User: How does a binder grip a surface where aromatic and methionine side chains, which favor burial, sit among charged and polar groups that need water or hydrogen-bond partners?

The target is a putative thioesterase from Donghicola: MGFTTARMTLIYHTPLTREDLRAQNVPDSWPFGIADRVHYGDLDTNSHVNNAVYLKWFENIRVQYFQAWDILKFQAGEPRVVLKSLAVEYHKEMFMNEDYVVAARTASFRNTSFRQEYAVYSGDLRVTGQAVIVMLQPDAPEKMALPDALKQRFIQVDGATAG

The starting minibinder has 84 residues: MKATVEKDEDGRISFVTLEFDNGFKLRQRFPENEEVTIDEDGAAVARNKDTGNSYRQFEDGDYFVTEQYDKDGNLYDKERLEIK

Folding the sequences together gives this model.
Amino acid sequence: MGFTTARMTLIYHTPLTREDLRAQNVPDSWPFGIADRVHYGDLDTNSHVNNAVYLKWFENIRVQYFQAWDILKFQAGEPRVVLKSLAVEYHKEMFMNEDYVVAARTASFRNTSFRQEYAVYSGDLRVTGQAVIVMLQPDAPEKMALPDALKQRFIQVDGATAG
Amino acid sequence: MKATVEKDEDGRISFVTLEFDNGFKLRQRFPENEEVTIDEDGAAVARNKDTGNSYRQFEDGDYFVTEQYDKDGNLYDKERLEIK
Repeated sequence: MGFTTARMTLIYHTPLTREDLRAQNVPDSWPFGIADRVHYGDLDTNSHVNNAVYLKWFENIRVQYFQAWDILKFQAGEPRVVLKSLAVEYHKEMFMNEDYVVAARTASFRNTSFRQEYAVYSGDLRVTGQAVIVMLQPDAPEKMALPDALKQRFIQVDGATAG
Repeated sequence: MKATVEKDEDGRISFVTLEFDNGFKLRQRFPENEEVTIDEDGAAVARNKDTGNSYRQFEDGDYFVTEQYDKDGNLYDKERLEIK
């Protein structure tokens, strides 16, 4: 008899363990993901998840990622992070009541910016996305260098490349 | 409200389509660990086989309603969303 873990309950709205990510068929290369379920309000008039809703899911995972990587602490005087660009590719439709995971990783970084990748899994890959994010000084329009500790974490945890 | 079902190759209900009184058809897909039935009132009822919790989804007038029950059958949450 092979070994099978007894943990069968999917936990929503909180960062998943690596074990839980694998149980949801999210590949090993994704270090961060949060589960949710398709809600009635996510649907368009054709009873599929509205294409624009995925951008909101990406925004939500991005904020959670920023907290987990200590990029945002919601404190006065902290650096600002702004979205410079976003691209999305829709692979398969999603329906009400599906469990899904939104996953995020930093793929590469420069001195003041980094490129994130996103994926939505619901048993299989449904949607992918990518964004360029720029760090700015507090209360000023000037760009800010990414902290060295953050760059190291991108490399060590996300497998990012310097570019 | 009318309910129609689609079953997978193992006979499990995998989709339910609820047709609201206004004619809108809401197609719902259910995770594999949920056992789905249609009750006497036409509501979709999904029971999570891992936890024993269940939820019940139906049209009530102008609202789409989801009721959630624990493994002992106690209602612990109810959401009402206006249908357009």

Advisor: It needs both kinds of chemistry. All structures and binding effects here are predictions, and experiments might disagree. Initially, binder Phe20, Leu26, Phe64 and Leu81 gather around target Tyr40, with Leu26 and Phe64 also meeting target Met96. Polar contacts reach target Arg37, Asn97 and Glu98. Each step modifies the incumbent, the best design so far.

User: Is binding lost with Leu26Asn, Arg29Glu and Phe64Asn?

Advisor: Yes, predicted binding declines sharply, so the starting design stays. No reliable pose emerges. Binder Arg29, on strand 3, forms a salt bridge with target Glu98, which glutamate would probably repel. The asparagines also replace hydrophobic surface against target Tyr40 and Met96, so blame cannot be apportioned.

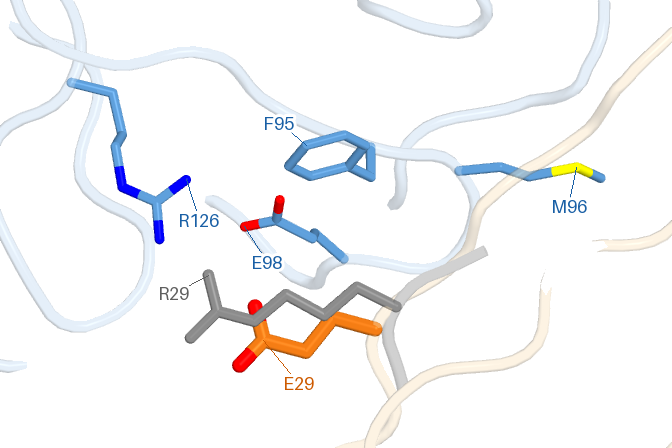
Arg29Glu overlaid on the earlier pose, with the old side chain gray, the new orange, and target Phe95, Met96, Glu98 and Arg126 blue. Each close-up shows one of several predicted models, with close polar atoms joined by dashes; the text counts only contacts that most of the models share.

User: Would Leu26Tyr and Gln28Trp be worth keeping?

Advisor: No, modelled binding falls steeply, and both are dropped. The original strand 3 residues lie against target Met96, with binder Leu26 also touching target Tyr40. Bulky rings may crowd this patch, though their placement is uncertain.

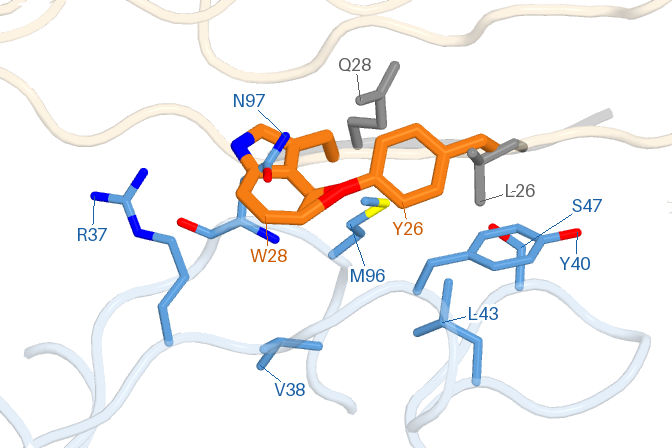
Leu26Tyr and Gln28Trp overlaid on the earlier pose, near target Tyr40, Met96 and Asn97.

User: Rate Gln68Trp with Lys84Phe: helps, hurts, or neutral?

Advisor: Helps, by prediction, and this becomes the incumbent. At the binder's tail, Lys84 only grazes target Thr45, whereas Phe84 rests against target Tyr40 and Thr45 and makes a backbone hydrogen bond to that tyrosine. Binder Phe20 loses its contact there, and position 68 has no stable partner before or after. The tail is the likelier contributor, but neither substitution is isolated.

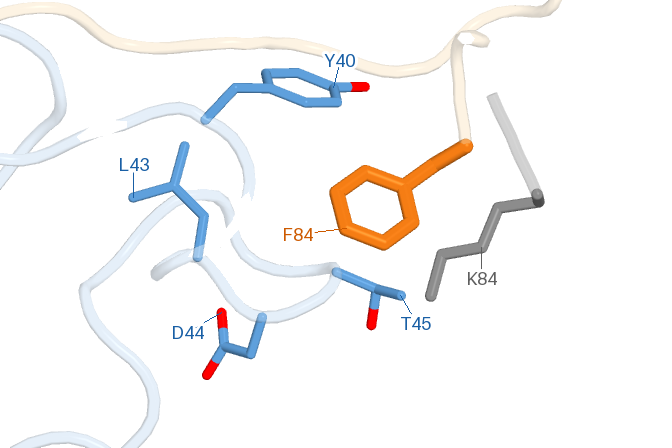
Lys84Phe beside target Tyr40, Leu43, Asp44 and Thr45.

User: Is the Gln28Met, Leu81Asp, Glu82Pro variant predicted to strengthen or weaken binding?

Advisor: Predicted to strengthen it, so all three carry forward. Binder Met28 settles against target Met96, which the incumbent's glutamine only brushes; a flexible, nonpolar chain plausibly suits that neighbor. On strand 8, Asp81 still meets target Tyr40, and position 82 remains marginal. Binder Phe20 regains target Tyr40, and binder Tyr55 and Trp68 lean on target Arg37, although some contact with target Phe95 and Met96 is lost elsewhere.

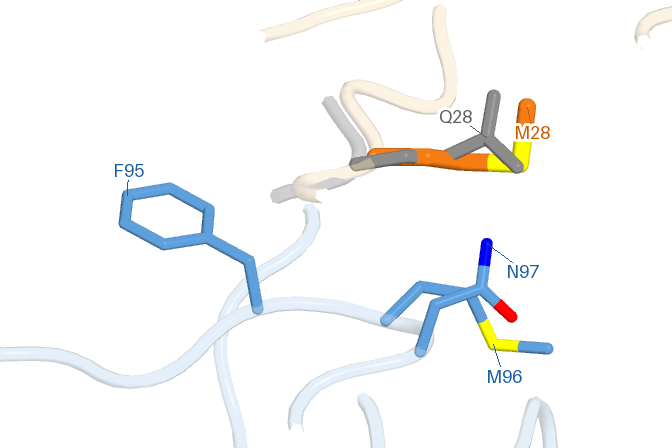
Gln28Met beside target Phe95, Met96 and Asn97.

User: Do Met28Gln, Pro31Met and Phe84Lys give better affinity than the incumbent has?

Advisor: No, much poorer predicted affinity, so the incumbent holds. Binder Gln28 hardly reaches target Met96, and Lys84 keeps the backbone hydrogen bond but gives up packing against target Tyr40, Asp44 and Thr45. New contacts from loop residue Met31 to target Glu98 and Asp99 apparently fail to compensate.

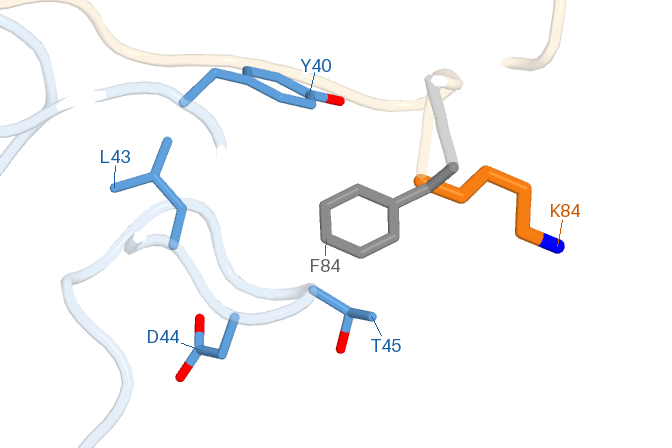
Phe84Lys beside target Tyr40, Leu43, Asp44 and Thr45.

User: Is binding lost with Pro31Ala and Asn53Tyr?

Advisor: No, predicted binding improves, and both join the incumbent. Binder Pro31 skims target Arg37, Asn97 and Asp99, but neither new residue engages the target steadily, so direct contacts don't explain the gain. Removing proline may let neighboring strand 3 settle: its Phe24 reaches target Tyr40, Leu26 regains target Met96, and Arg29 adds a backbone hydrogen bond to target Asn97.

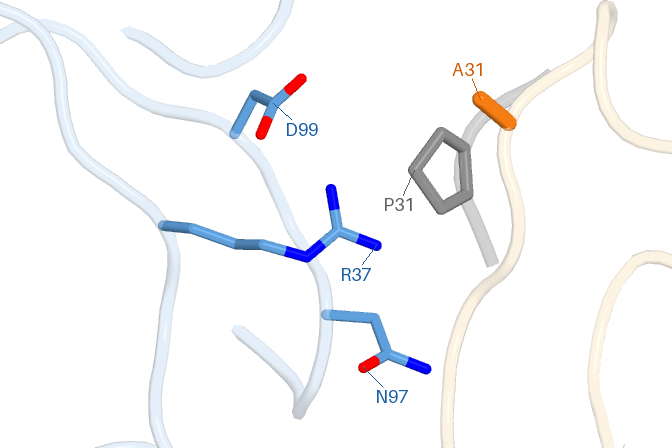
Pro31Ala with target Arg37, Asn97 and Asp99.

User: If Asp81Leu and Phe84Lys were adopted, would they be worth keeping?

Advisor: No, computed binding declines greatly. Binder position 81 touches target Tyr40 either way, and Lys84 even adds a hydrogen bond to the backbone of target Leu43. However, the tail leaves target Asp44 and Thr45, binder Phe20 leaves target Tyr40, and binder Arg29 loses its bond to target Asn97. Those losses may outweigh the gains.

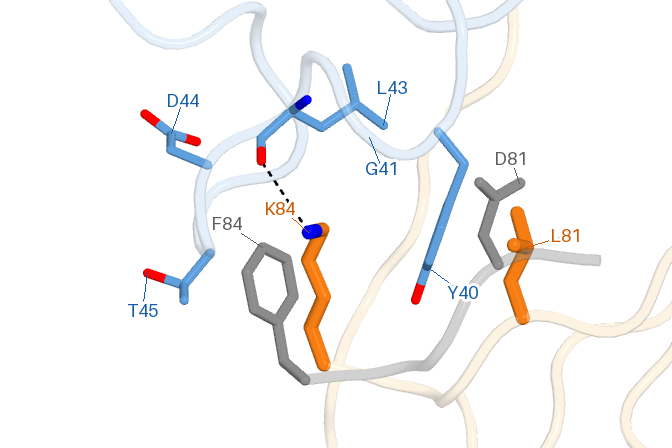
Phe84Lys and Asp81Leu near target Tyr40, Leu43, Asp44 and Thr45.

User: How would you rate Phe30Leu with Gln57Asp?

Advisor: It hurts predicted binding badly and is discarded. Binder Gln57, on strand 6, hydrogen-bonds to target Asn97; aspartate loses that link, perhaps because it is shorter and lacks a donor. Leu30 loses the phenylalanine's faint touch on the same residue, and binder Tyr55 lets go of target Arg37.

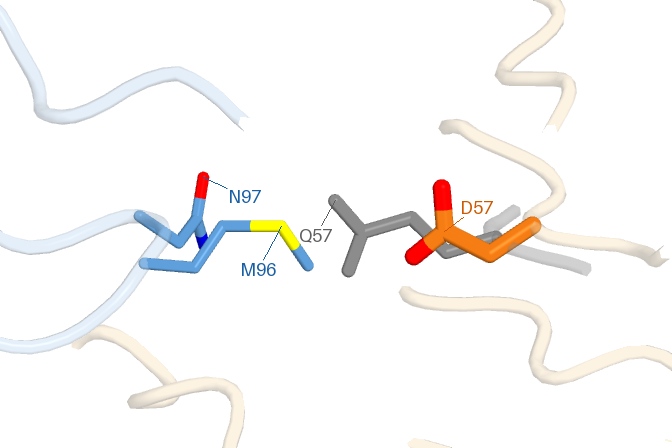
Gln57Asp with target Met96 and Asn97.

User: Should Phe15Tyr, Phe30Ser and Ile83Leu strengthen or weaken binding?

Advisor: They are predicted to weaken it greatly, so none is kept. On strand 2, Tyr15 loses the phenylalanine's contact with target Phe95. Binder Ser30 no longer brushes target Asn97, while position 83 stays peripheral. Losing ring-to-ring packing could matter, as could removing a ring that may support strand 3.

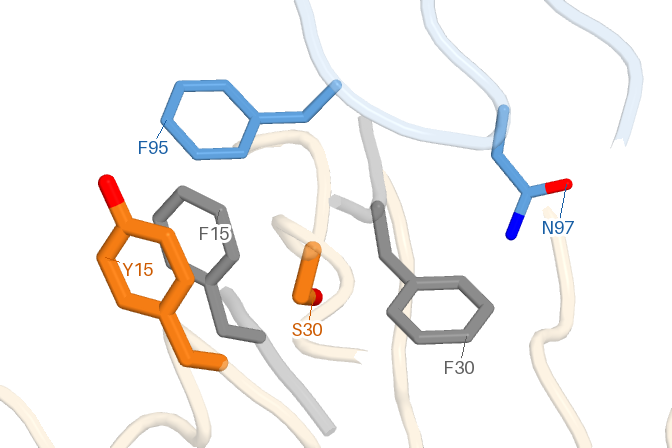
Phe15Tyr and Phe30Ser with target Phe95 and Asn97.

User: Do Phe20Trp and Leu26Asn improve on the incumbent's affinity?

Advisor: No, expected affinity is far poorer, and the incumbent stands. Both positions still touch target Tyr40, but Asn26 misses target Met96, and binder Phe84 loses its backbone hydrogen bond. Leucine's size and nonpolar character may suit bridging these target residues, though the larger tryptophan could also be responsible.

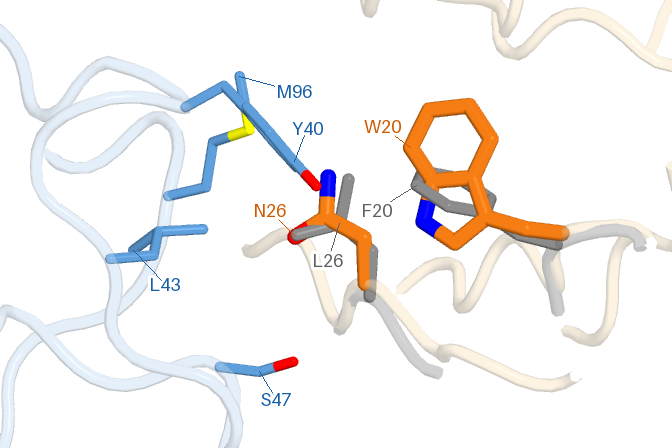
Leu26Asn and Phe20Trp near target Tyr40, Leu43, Ser47 and Met96.

User: Is binding lost with Trp68Phe and Phe84Gln?

Advisor: No, it is roughly preserved in the prediction, leaving the incumbent in place. Binder Gln84 only grazes target Tyr40, while Phe68, on strand 7, keeps target Arg37 and adds target Arg7. Either that addition offsets the lost tail contacts, or the earlier results at position 84 reflect lysine's drawbacks more than a need for phenylalanine.

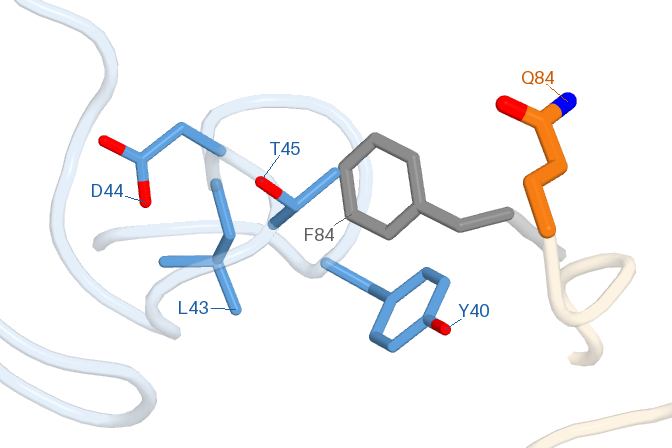
Phe84Gln with target Tyr40, Leu43, Asp44 and Thr45.

User: Would Phe20Tyr, Lys25Gly and Met28Ile be worth adopting?

Advisor: No, modelled binding drops heavily, with no dependable pose. In the incumbent, Phe20 meets target Tyr40, Met28 meets target Met96, and Lys25 skims target Ser47. A buried hydroxyl, a strand loosened by glycine, or awkward branching at position 28 are all possible causes.

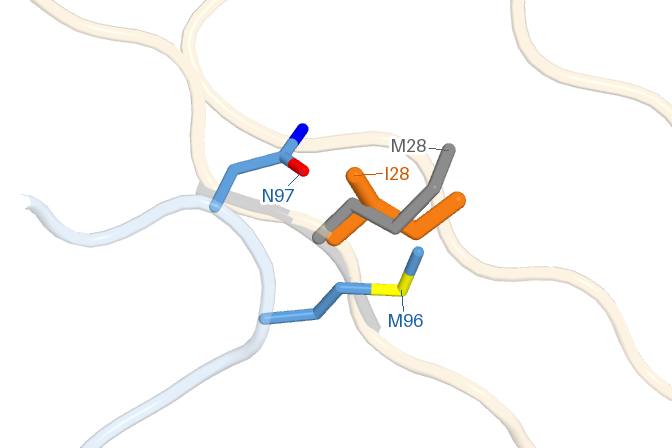
Met28Ile with target Met96 and Asn97.

User: Rate Phe30Ala with Phe64Tyr: helps, hurts, or neutral?

Advisor: Hurts, severely by prediction, so neither stays. The variant cannot be placed reliably. Binder Phe64, on strand 7, spans target Tyr40 and Met96, where an added hydroxyl might lack room or a partner. Alanine also removes the ring near target Asn97, confounding that reading.

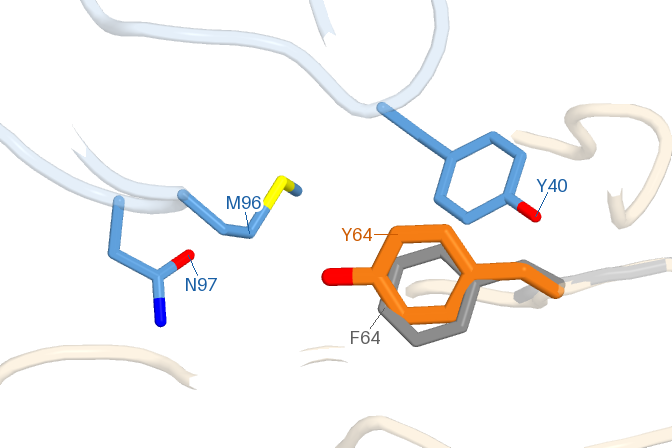
Phe64Tyr overlaid on the earlier pose, near target Tyr40, Met96 and Asn97.

User: Are Met28Phe and Asp50Glu predicted to strengthen or weaken binding?

Advisor: Predicted to weaken it markedly, and both are dropped. Binder Phe28 still touches target Met96, but the backbone-to-backbone hydrogen bond between binder Arg29 and that methionine disappears. The rigid ring may push the chains apart. Loop position 50 merely shifts its glancing contact from target Met8 to Thr9.

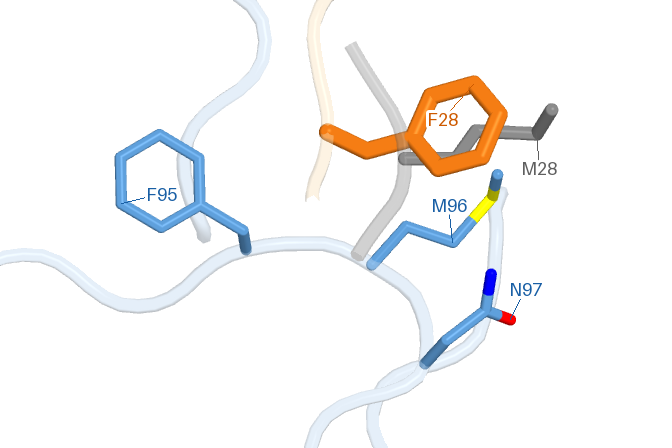
Met28Phe beside target Phe95, Met96 and Asn97.

User: Do Phe64Ile and Asp81Ile give better affinity than the incumbent has?

Advisor: No, computed affinity is much poorer, so nothing changes. Both original residues contact target Tyr40, and binder Phe64 also covers target Met96. Isoleucine may lack the ring's reach, but without a trustworthy pose that remains conjecture.

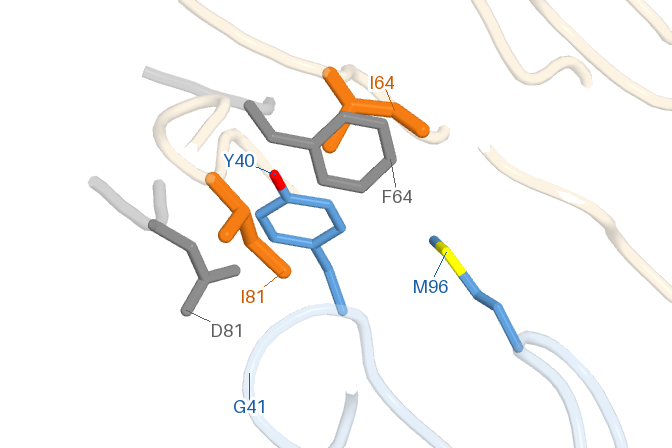
Phe64Ile and Asp81Ile with target Tyr40, Gly41 and Met96.

User: Is binding lost with Phe24Tyr, Phe30Tyr and Lys49Val?

Advisor: No, predicted binding stays about the same, and the incumbent remains. Binder Tyr24 keeps target Tyr40 and Thr45, trading contact with target Ser47 for a hydrogen bond to the backbone of target Asp44. That bond may only repay the cost of taking the hydroxyl out of water. Binder Tyr30 still brushes target Asn97, and position 49 has no steady partner.

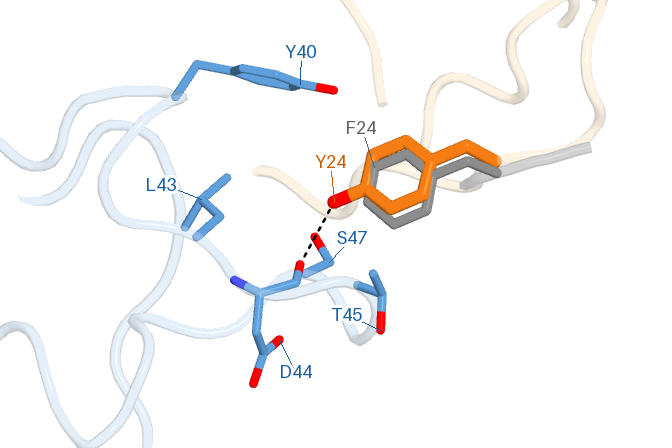
Phe24Tyr beside target Tyr40, Asp44, Thr45 and Ser47.

User: Which design is best overall?

Advisor: The incumbent from the sixth step: MKATVEKDEDGRISFVTLEFDNGFKLRMRFAENEEVTIDEDGAAVARNKDTGYSYRQFEDGDYFVTEWYDKDGNLYDKERDPIF

It carries Gln28Met, Pro31Ala, Asn53Tyr, Gln68Trp, Leu81Asp, Glu82Pro and Lys84Phe. Its predicted binding is far better than the starting design's, with a confidently modelled interface.

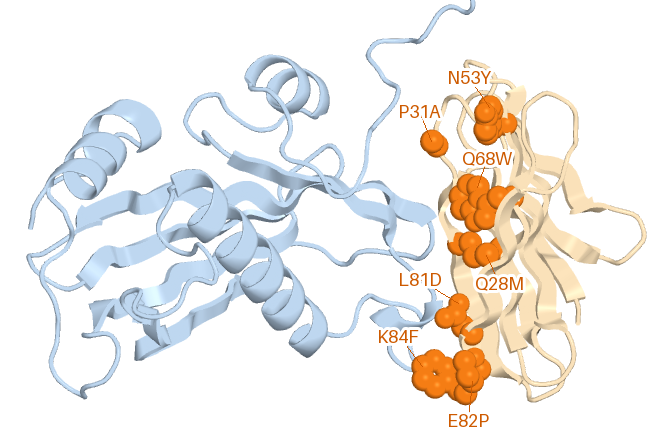
The final complex, with the target pale blue, the binder pale orange, and side chains differing from the start as orange spheres.

User: What does this target want from a binder?

Advisor: The predictions favor a fitted hydrophobic face over target Tyr40, Phe95 and Met96: binder phenylalanines at 15, 20 and 64, leucine at 26, flexible methionine at 28, and phenylalanine or tyrosine at 24 and 30. Around it, binder Arg29 pairs with target Glu98 and the backbone of target Met96, Gln57 bonds to target Asn97, and binder Glu34, Tyr55 and an aromatic at 68 engage target Arg37. Near the binder's tail, they favor Asp81 with Phe84, although Gln84 is tolerated alongside Phe68.

They disfavor asparagine or extra bulk in the central patch, nonaromatic residues at 30, acids at 29 or 57, and lysine at 84. Because every step combines substitutions, each preference remains an inference.